Designing a minibinder against a bacterial SPOR domain-containing protein

The target is a bacterial SPOR domain-containing protein, with the sequence: MNSSQISEKLTAEGCSPENFVVNGHGSDVYSLRESGGTWSVFYTERGVDEPPIFSSRSEEEACQFFYDFIMRMEHWHIVGFYKEKAAAEAMESRLASVGIKAIRNDIPAYHTRNDTRYRVFVVGKDIFKFKQAFGEPQVAYA

The starting minibinder is: MLLDGKITYEQAKEEFKDYSPEELEEVRDEIIEFIPHALSFNDAKQVQIGIRVLYELRPSLAEEIKREVRRYLEENPDLTETRKNFEYAGVLR

Predicted structure:
């Protein structure tokens, strides 16, 4: 696998675009980048690149390392962000109706104590099943 | 706002720069309360953004958050994915 293929392959596996970038710029993301004939994998924080966790002069080796590394992450895709628990439960029911496993992860103190937000996620390739059934996620942060 | 997963480091820095000492302490407390709910990698990144901004403004508050992440993981050794997420986001460094 080479650098021109890897972003599409990761996307097709349901990886979150918030978790990786290939030969590009990002904030708070893992990068695969070529410079001077060397391919490096590293984390970028606040626009500052950390030391590589992997380097190779072989594009194929670096791409395989990066693919395996990103695939080890769990890729959560938010599909609901609600002030009311019942709305999150309704989304869970919608997901169950099409065979998608929902993940609930609530925030008990969003701005202040007792200011709860109820979040619903789908994992990996289930984002494609979600989009087929319901279209793009409609998430309002409030 | 930090905890919705959509704020960047620069946006958080701009928002917090005018906070009073008491408001910064509230941010620390909110992040600490969030730790057991930070199950995704994106959540871990938000915790790290908070730590880094607080390090520039009030380093002791940032260190308190880091200690609480370590304590939480030590008390919950079965949370291997959560540990991985904090490691990947740099919180444990």
């Amino acid at each position: 696998m080479n650098s021109s293929q890897i972003s599409e392959k990761l996307t097709a596996e349901g990886c979150s675009p918030e978790n990786f970038v290939v030969n590009g710029h990002g904030s708070d993301v893992y990068s695969l980048r070529e410079s001077g004939g060397t391919w490096s994998v590293f984390y970028t924080e606040r626009g500052v690149d950390e030391p590589p966790i992997f380097s190779s002069r072989s594009e194929e080796e670096a791409c395989q390392f990066f693919y395996d590394f990103i695939m080890r992450m769990e890729h959560w895709h938010i599909v609901g962000f609600y002030k009311e628990k019942a709305a999150a439960e309704a989304m869970e029911s919608r997901l169950a109706s099409v065979g998608i496993k929902a993940i609930r992860n609530d925030i008990p103190a969003y701005h202040t104590r007792n200011d709860t937000r109820y979040r619903v996620f789908v994992v990996g390739k289930d984002i494609f099943k979600f989009k087929q059934a319901f279209g793009e996620p409609q998430v309002a942060y409030a | 706002m930090l905890l919705d997963g959509k704020i960047t480091y620069e946006q958080a820095k701009e928002e917090f720069k005018d906070y009073s000492p008491e408001e910064l302490e509230e941010v620390r407390d909110e992040i600490i309360e969030f730790i057991p709910h930070a199950l995704s990698f994106n959540d871990a990144k938000q915790v790290q953004i908070g730590i880094r901004v607080l390090y520039e403004l009030r380093p002791s508050l940032a260190e308190e958050i880091k200690r609480e992440v370590r304590r939480y993981l030590e008390e919950n050794p079965d949370l291997t994915e959560t540990r991985k997420n904090f490691e990947y986001a740099g919180v444990l460094r």

All structures and outcomes described here are computed predictions, plausible but untested by experiment.

1. The starting design serves as the template, the best design so far, from which each variant is made. K6P replaces a binder loop lysine that rests against target Tyr141. What is the predicted verdict? Detrimental, so the template stays. The variant cannot be placed on the target with confidence. Proline removes the long, charged side chain and restricts the backbone, and either change could unsettle this loop.

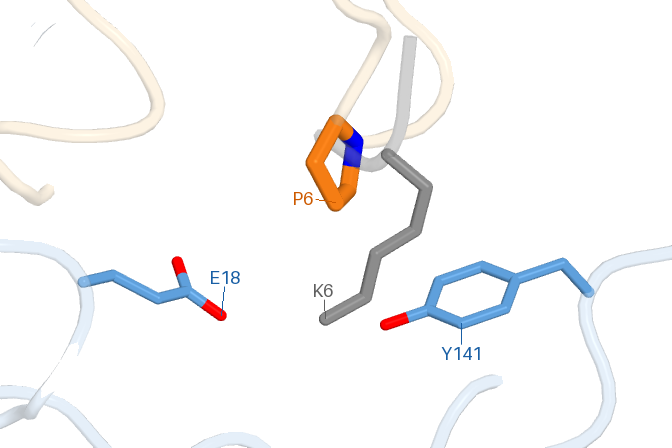
K6P near target Glu18 and Tyr141, with the variant laid onto the template's pose, the old side chain gray, the new one orange and target residues blue. In every panel, a dashed line is a polar contact in that particular model; a bond that most other predictions lack is treated as absent in the text.

2. Lys45, in binder helix 3, lies against target Asp28 and hydrogen-bonds to the target backbone at Glu18 and Asp28. Is the K45H variant expected to bind more tightly than the template? No, predicted binding is weaker, and lysine stays. No reliable pose emerges, but histidine, being shorter and mostly uncharged, may be unable to bridge the two backbone sites.

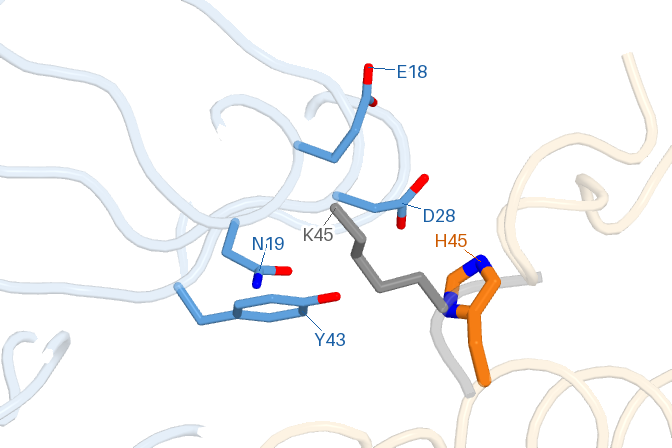
K45H with target Glu18, Asn19, Asp28 and Tyr43.

3. Tyr88, in binder helix 5, nestles against target Tyr30, Phe69 and Met73, and its backbone hydrogen-bonds to that Tyr30. True or false: Y88R would favor binding in the model. True, by a large margin, and this variant becomes the template. Arginine keeps the backbone bond and the packing with target Tyr30 and Met73, but loses Phe69. Elsewhere, binder Glu81 meets target Glu74, while binder Leu39, Glu56 and Lys84 lose their links to target Asn105, Arg46 and Arg72, respectively. These contacts do not explain the gain. A positive charge may suit a target face with several acidic residues, although Arg88 forms no salt bridge.

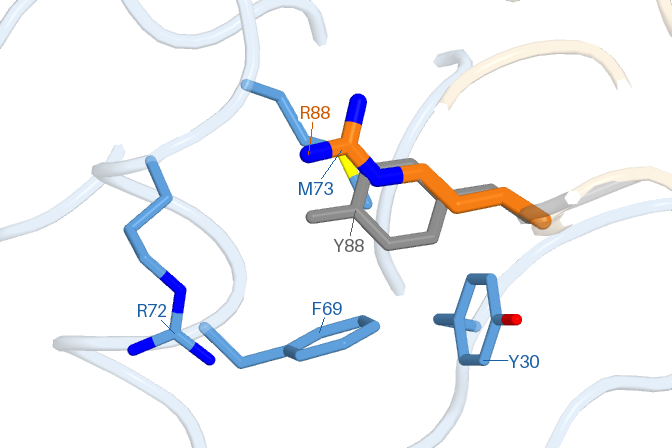
Y88R with target Tyr30, Phe69, Arg72 and Met73.

4. Leu39, in the binder loop between helices 2 and 3, leans on target Trp76. Is predicted binding preserved, improved or reduced following L39K? Improved, and the substitution is carried forward. Lysine still touches the tryptophan, and binder Glu81 gains a hydrogen bond to the backbone of target Glu74. Lysine's hydrocarbon stem can stand in for leucine, and its charged tip may interact favorably with the aromatic ring or with water.

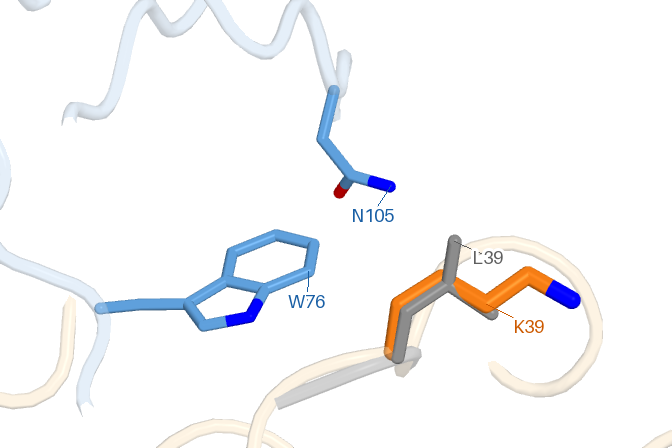
L39K with target Trp76 and Asn105.

5. Leu3, in the binder's N-terminal loop, touches target Ile107. Would L3M compromise the binder's hold? Unlikely; the predicted hold stays about the same, and the template keeps leucine. Methionine reaches the same isoleucine, and binder Met1 now touches target Tyr110. Either hydrophobic side chain seems adequate at position 3.

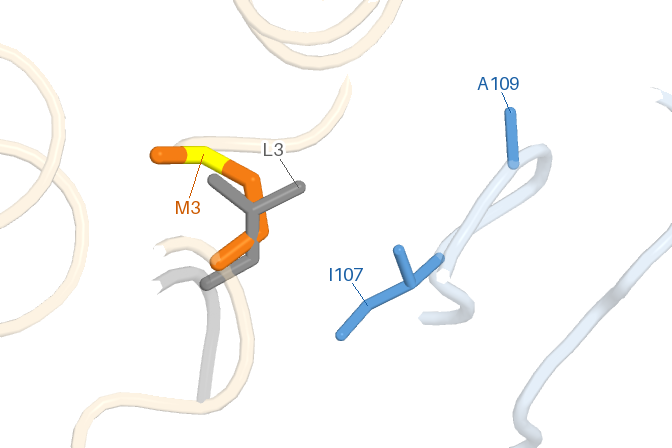
L3M with target Ile107 and Ala109.

6. In the same binder loop, Asp4 sits against target Phe81, Tyr110 and Tyr141, with a hydrogen bond to Tyr110. Is modelled binding gained or reduced with D4L? Neither; it is essentially unchanged, and aspartate stays. Leucine leaves the aromatic residues and takes over the contact with target Ile107 from binder Leu3, while binder His37 gains a hydrogen bond to the backbone of target Asp106. The loop appears to trade one arrangement for another of similar worth.

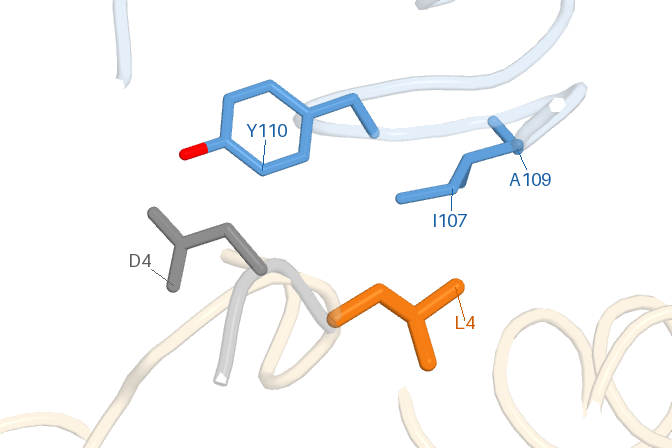
D4L near target Ile107, Ala109 and Tyr110, with the old binder laid onto the new pose.

7. Ser40, in the loop just before binder helix 3, also touches target Trp76. What is the computed verdict on S40I? Strongly detrimental, so serine stays. Isoleucine keeps that contact and reaches target Phe121 too. Binder His37 bonds to the backbone of target Asp106 and binder Phe41 meets target Tyr43, but binder Gln48 loses its packing against target Glu45. The added contacts do not rescue the variant, perhaps because a bulky, branched residue strains a loop suited to a small one.

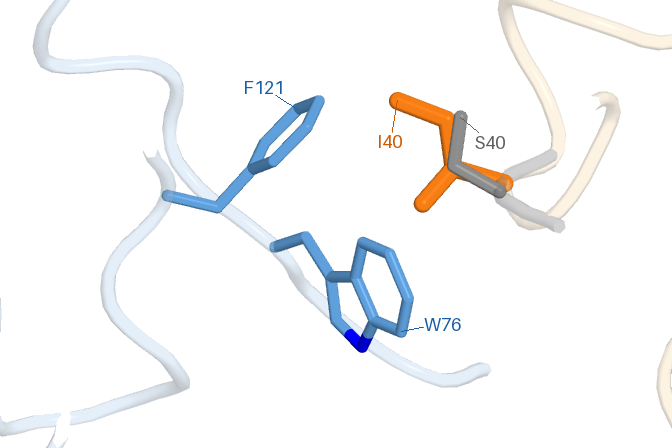
S40I with target Trp76 and Phe121.

8. K39N replaces the binder loop lysine that now lies against target Trp76. Is this variant expected to bind more tightly than the template? No, predicted binding is much weaker, and lysine is retained. Asparagine also touches the tryptophan, so the contact alone cannot explain the drop. Its short, polar side chain may cover the ring less well than leucine or lysine does, and it lacks lysine's charge.

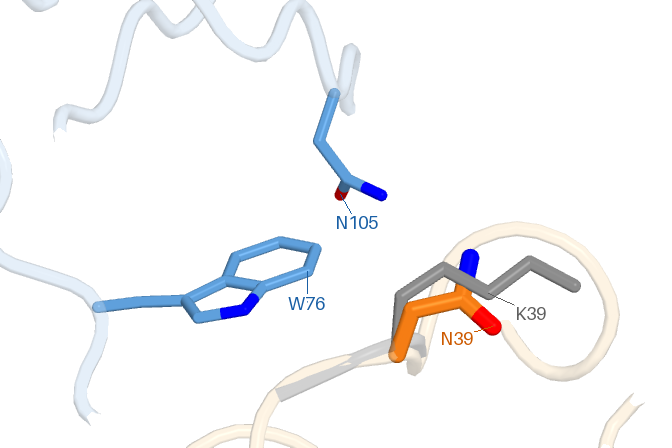
K39N with target Trp76 and Asn105.

9. Arg52, in binder helix 3, lies against target Glu45 and Arg46, forming a salt bridge with the first while sitting close to the like charge of the second. True or false: R52Y would favor binding. False; it is predicted to disfavor binding, and arginine stays. Tyrosine touches both residues and replaces the salt bridge with a hydrogen bond. Binder Met1, His37 and Phe41 also pick up contacts. Losing the charge pair probably costs more than relieving the repulsion returns.

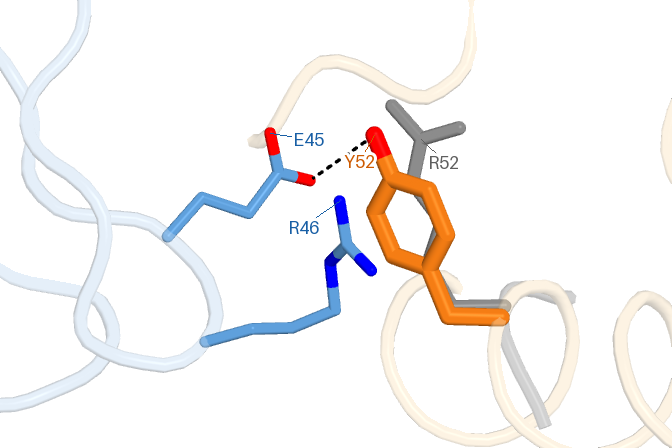
R52Y with target Glu45 and Arg46.

10. K45R replaces the lysine of binder helix 3 that touches target Asp28 and bonds to the target backbone at Glu18 and Asp28. Is computed binding preserved, improved or reduced? Reduced, so the template is unchanged. Arginine keeps these contacts and even adds a salt bridge to target Glu18. However, despite gains at binder Met1 and His37, binder Gln48 loses its packing against target Glu45, and binder Glu81 its bond to the backbone of target Glu74. Fitting the larger head group may shift the binder unfavorably. Since histidine also fares worse, the site seems to favor lysine's particular reach and shape.

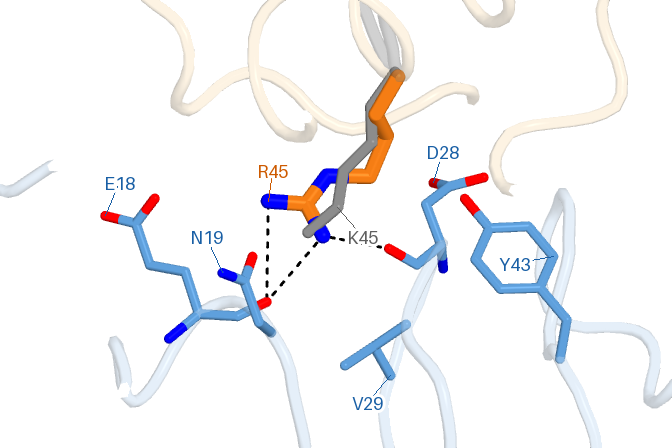
K45R with target Glu18, Asn19, Asp28, Val29 and Tyr43.

11. Glu30, in binder helix 2, only grazes target Ala109, His111 and Thr112. Would E30I compromise the binder's hold? Unlikely; the hold is predicted to tighten, and this variant becomes the template. Isoleucine settles against target Ala109 and Thr112, while binder Met1 touches target Tyr110 and binder His37 bonds to the backbone of target Asp106. A hydrophobic side chain probably suits the methyl groups of this target loop better than a carboxylate does.

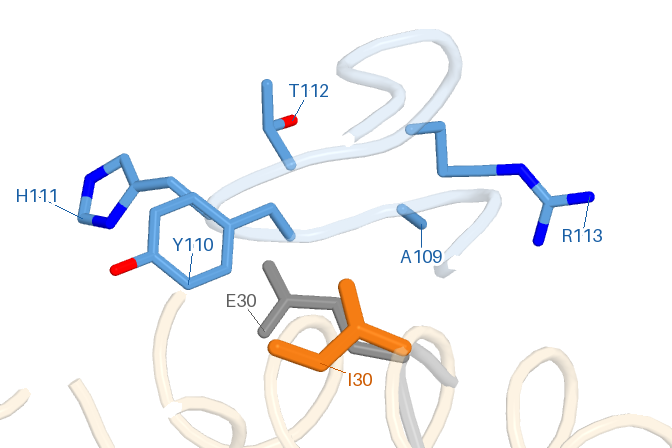
E30I with target Ala109, Tyr110, His111, Thr112 and Arg113.

12. R88Y restores the original residue in binder helix 5, where arginine touches target Tyr30 and Met73. Is predicted binding gained or reduced? Reduced, and arginine stays. Tyrosine keeps those contacts and regains target Phe69, while binder Glu81 loses its packing against target Glu74. This mirrors variant 3, suggesting that arginine's charge, or the way it lets binder Glu81 sit, matters more than the extra aromatic contact.

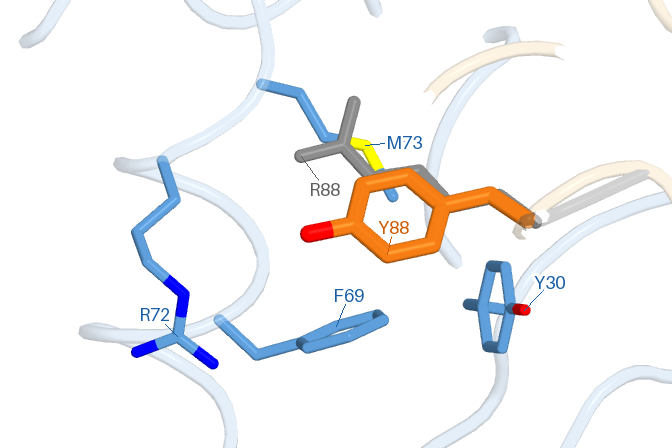
R88Y with target Tyr30, Phe69, Arg72 and Met73.

13. Glu33, in binder helix 2, rests on target Pro108 and Ala109 and forms a salt bridge with target Arg113. What is the predicted verdict on E33M? Neutral, so the template keeps glutamate. Methionine gives up the salt bridge but lies against the same residues. Its nonpolar packing may roughly repay the lost charge pair.

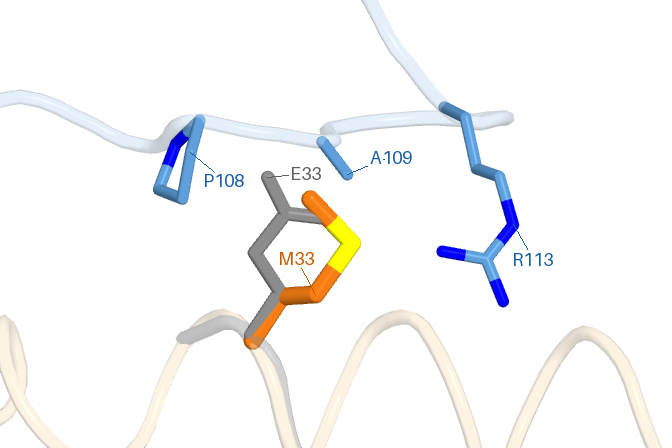
E33M with target Pro108, Ala109 and Arg113.

14. R88I replaces the arginine of binder helix 5 that lies across target Tyr30 and Met73. Is this variant expected to bind more tightly than the template? No, modelled binding is far weaker, and arginine remains. Isoleucine keeps the backbone bond and packing with target Tyr30 but misses Met73. Binder Glu56 and Lys84 recover their original links, while binder Glu33 loses its salt bridge, and binder Phe41 and Glu81 lose packing with target Tyr30 and Glu74, respectively. Both arginine and tyrosine reach the target's methionine, so isoleucine may be too short, besides lacking a charge.

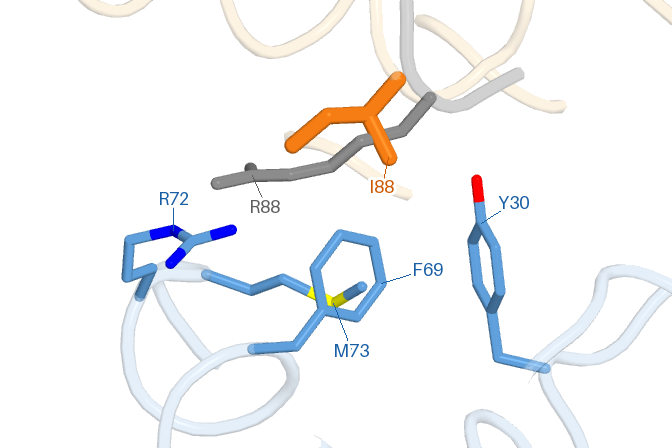
R88I with target Tyr30, Phe69, Arg72 and Met73.

15. Next along binder helix 5, Ala89 makes only glancing contact with target Tyr43 and Glu45. True or false: A89Q would favor binding. False; it is predicted to disfavor binding strongly, and alanine stays. Glutamine touches target Tyr43 and hydrogen-bonds to it, so the contacts offer no explanation. There may be too little room to house a long, polar side chain without cost.

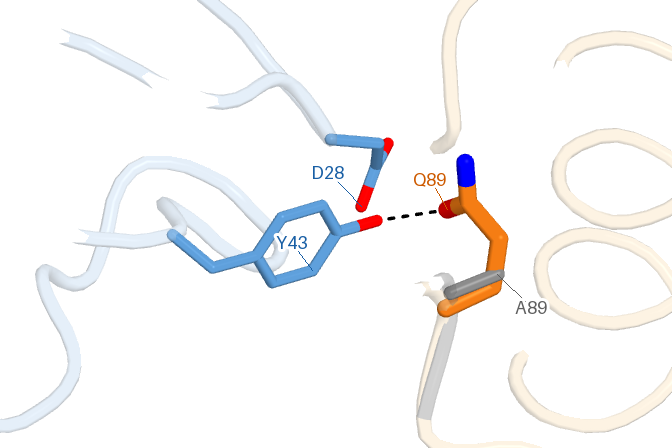
A89Q with target Asp28 and Tyr43.

16. Glu81, also in binder helix 5, lies against target Glu74 and hydrogen-bonds to its backbone. Is predicted binding preserved, improved or reduced following E81L? Greatly reduced, so glutamate is kept. The variant has no dependable pose from which to read contacts. Leucine's side chain cannot hydrogen-bond, and a polar link here may be worth more than separating two negative charges.

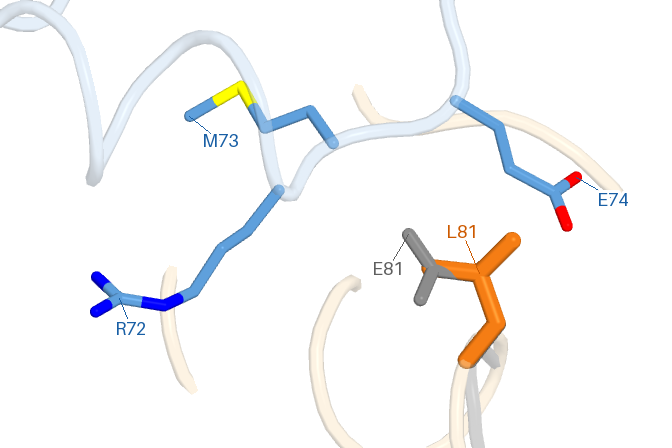
E81L near target Arg72, Met73 and Glu74, with the variant laid onto the template's pose.

The best design overall is E30I/L39K/Y88R, which has a confidently modelled interface and is predicted to bind far better than the starting design. Its sequence is: MLLDGKITYEQAKEEFKDYSPEELEEVRDIIIEFIPHAKSFNDAKQVQIGIRVLYELRPSLAEEIKREVRRYLEENPDLTETRKNFERAGVLR

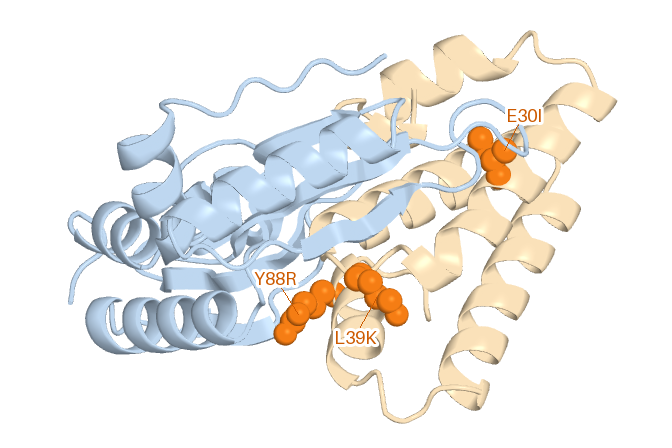
The whole final complex, with the target pale blue, the binder pale orange and the side chains of E30I/L39K/Y88R as orange spheres.

What does this target want from a binder? The predictions favor arginine at binder position 88, across target Tyr30 and Met73; lysine at 39, against target Trp76; and a hydrophobic isoleucine at 30, beside target Ala109 and Thr112. They also favor keeping the binder's polar links: Lys45 to the backbone of target Glu18 and Asp28, Arg52 to target Glu45, and Glu81 to the backbone of target Glu74. Binder Lys6, which in the final design touches target Tyr141 and pairs with target Glu18, is preferred over proline. Binder positions 3, 4 and 33 accept the hydrophobic replacements tried, without benefit.

The predictions argue against bulky residues in place of binder Ser40 and Ala89, short side chains at binder positions 39 and 88, and even the conservative arginine at 45. At positions 40, 45 and 89, they favor the smaller original side chain even though a larger one adds contacts.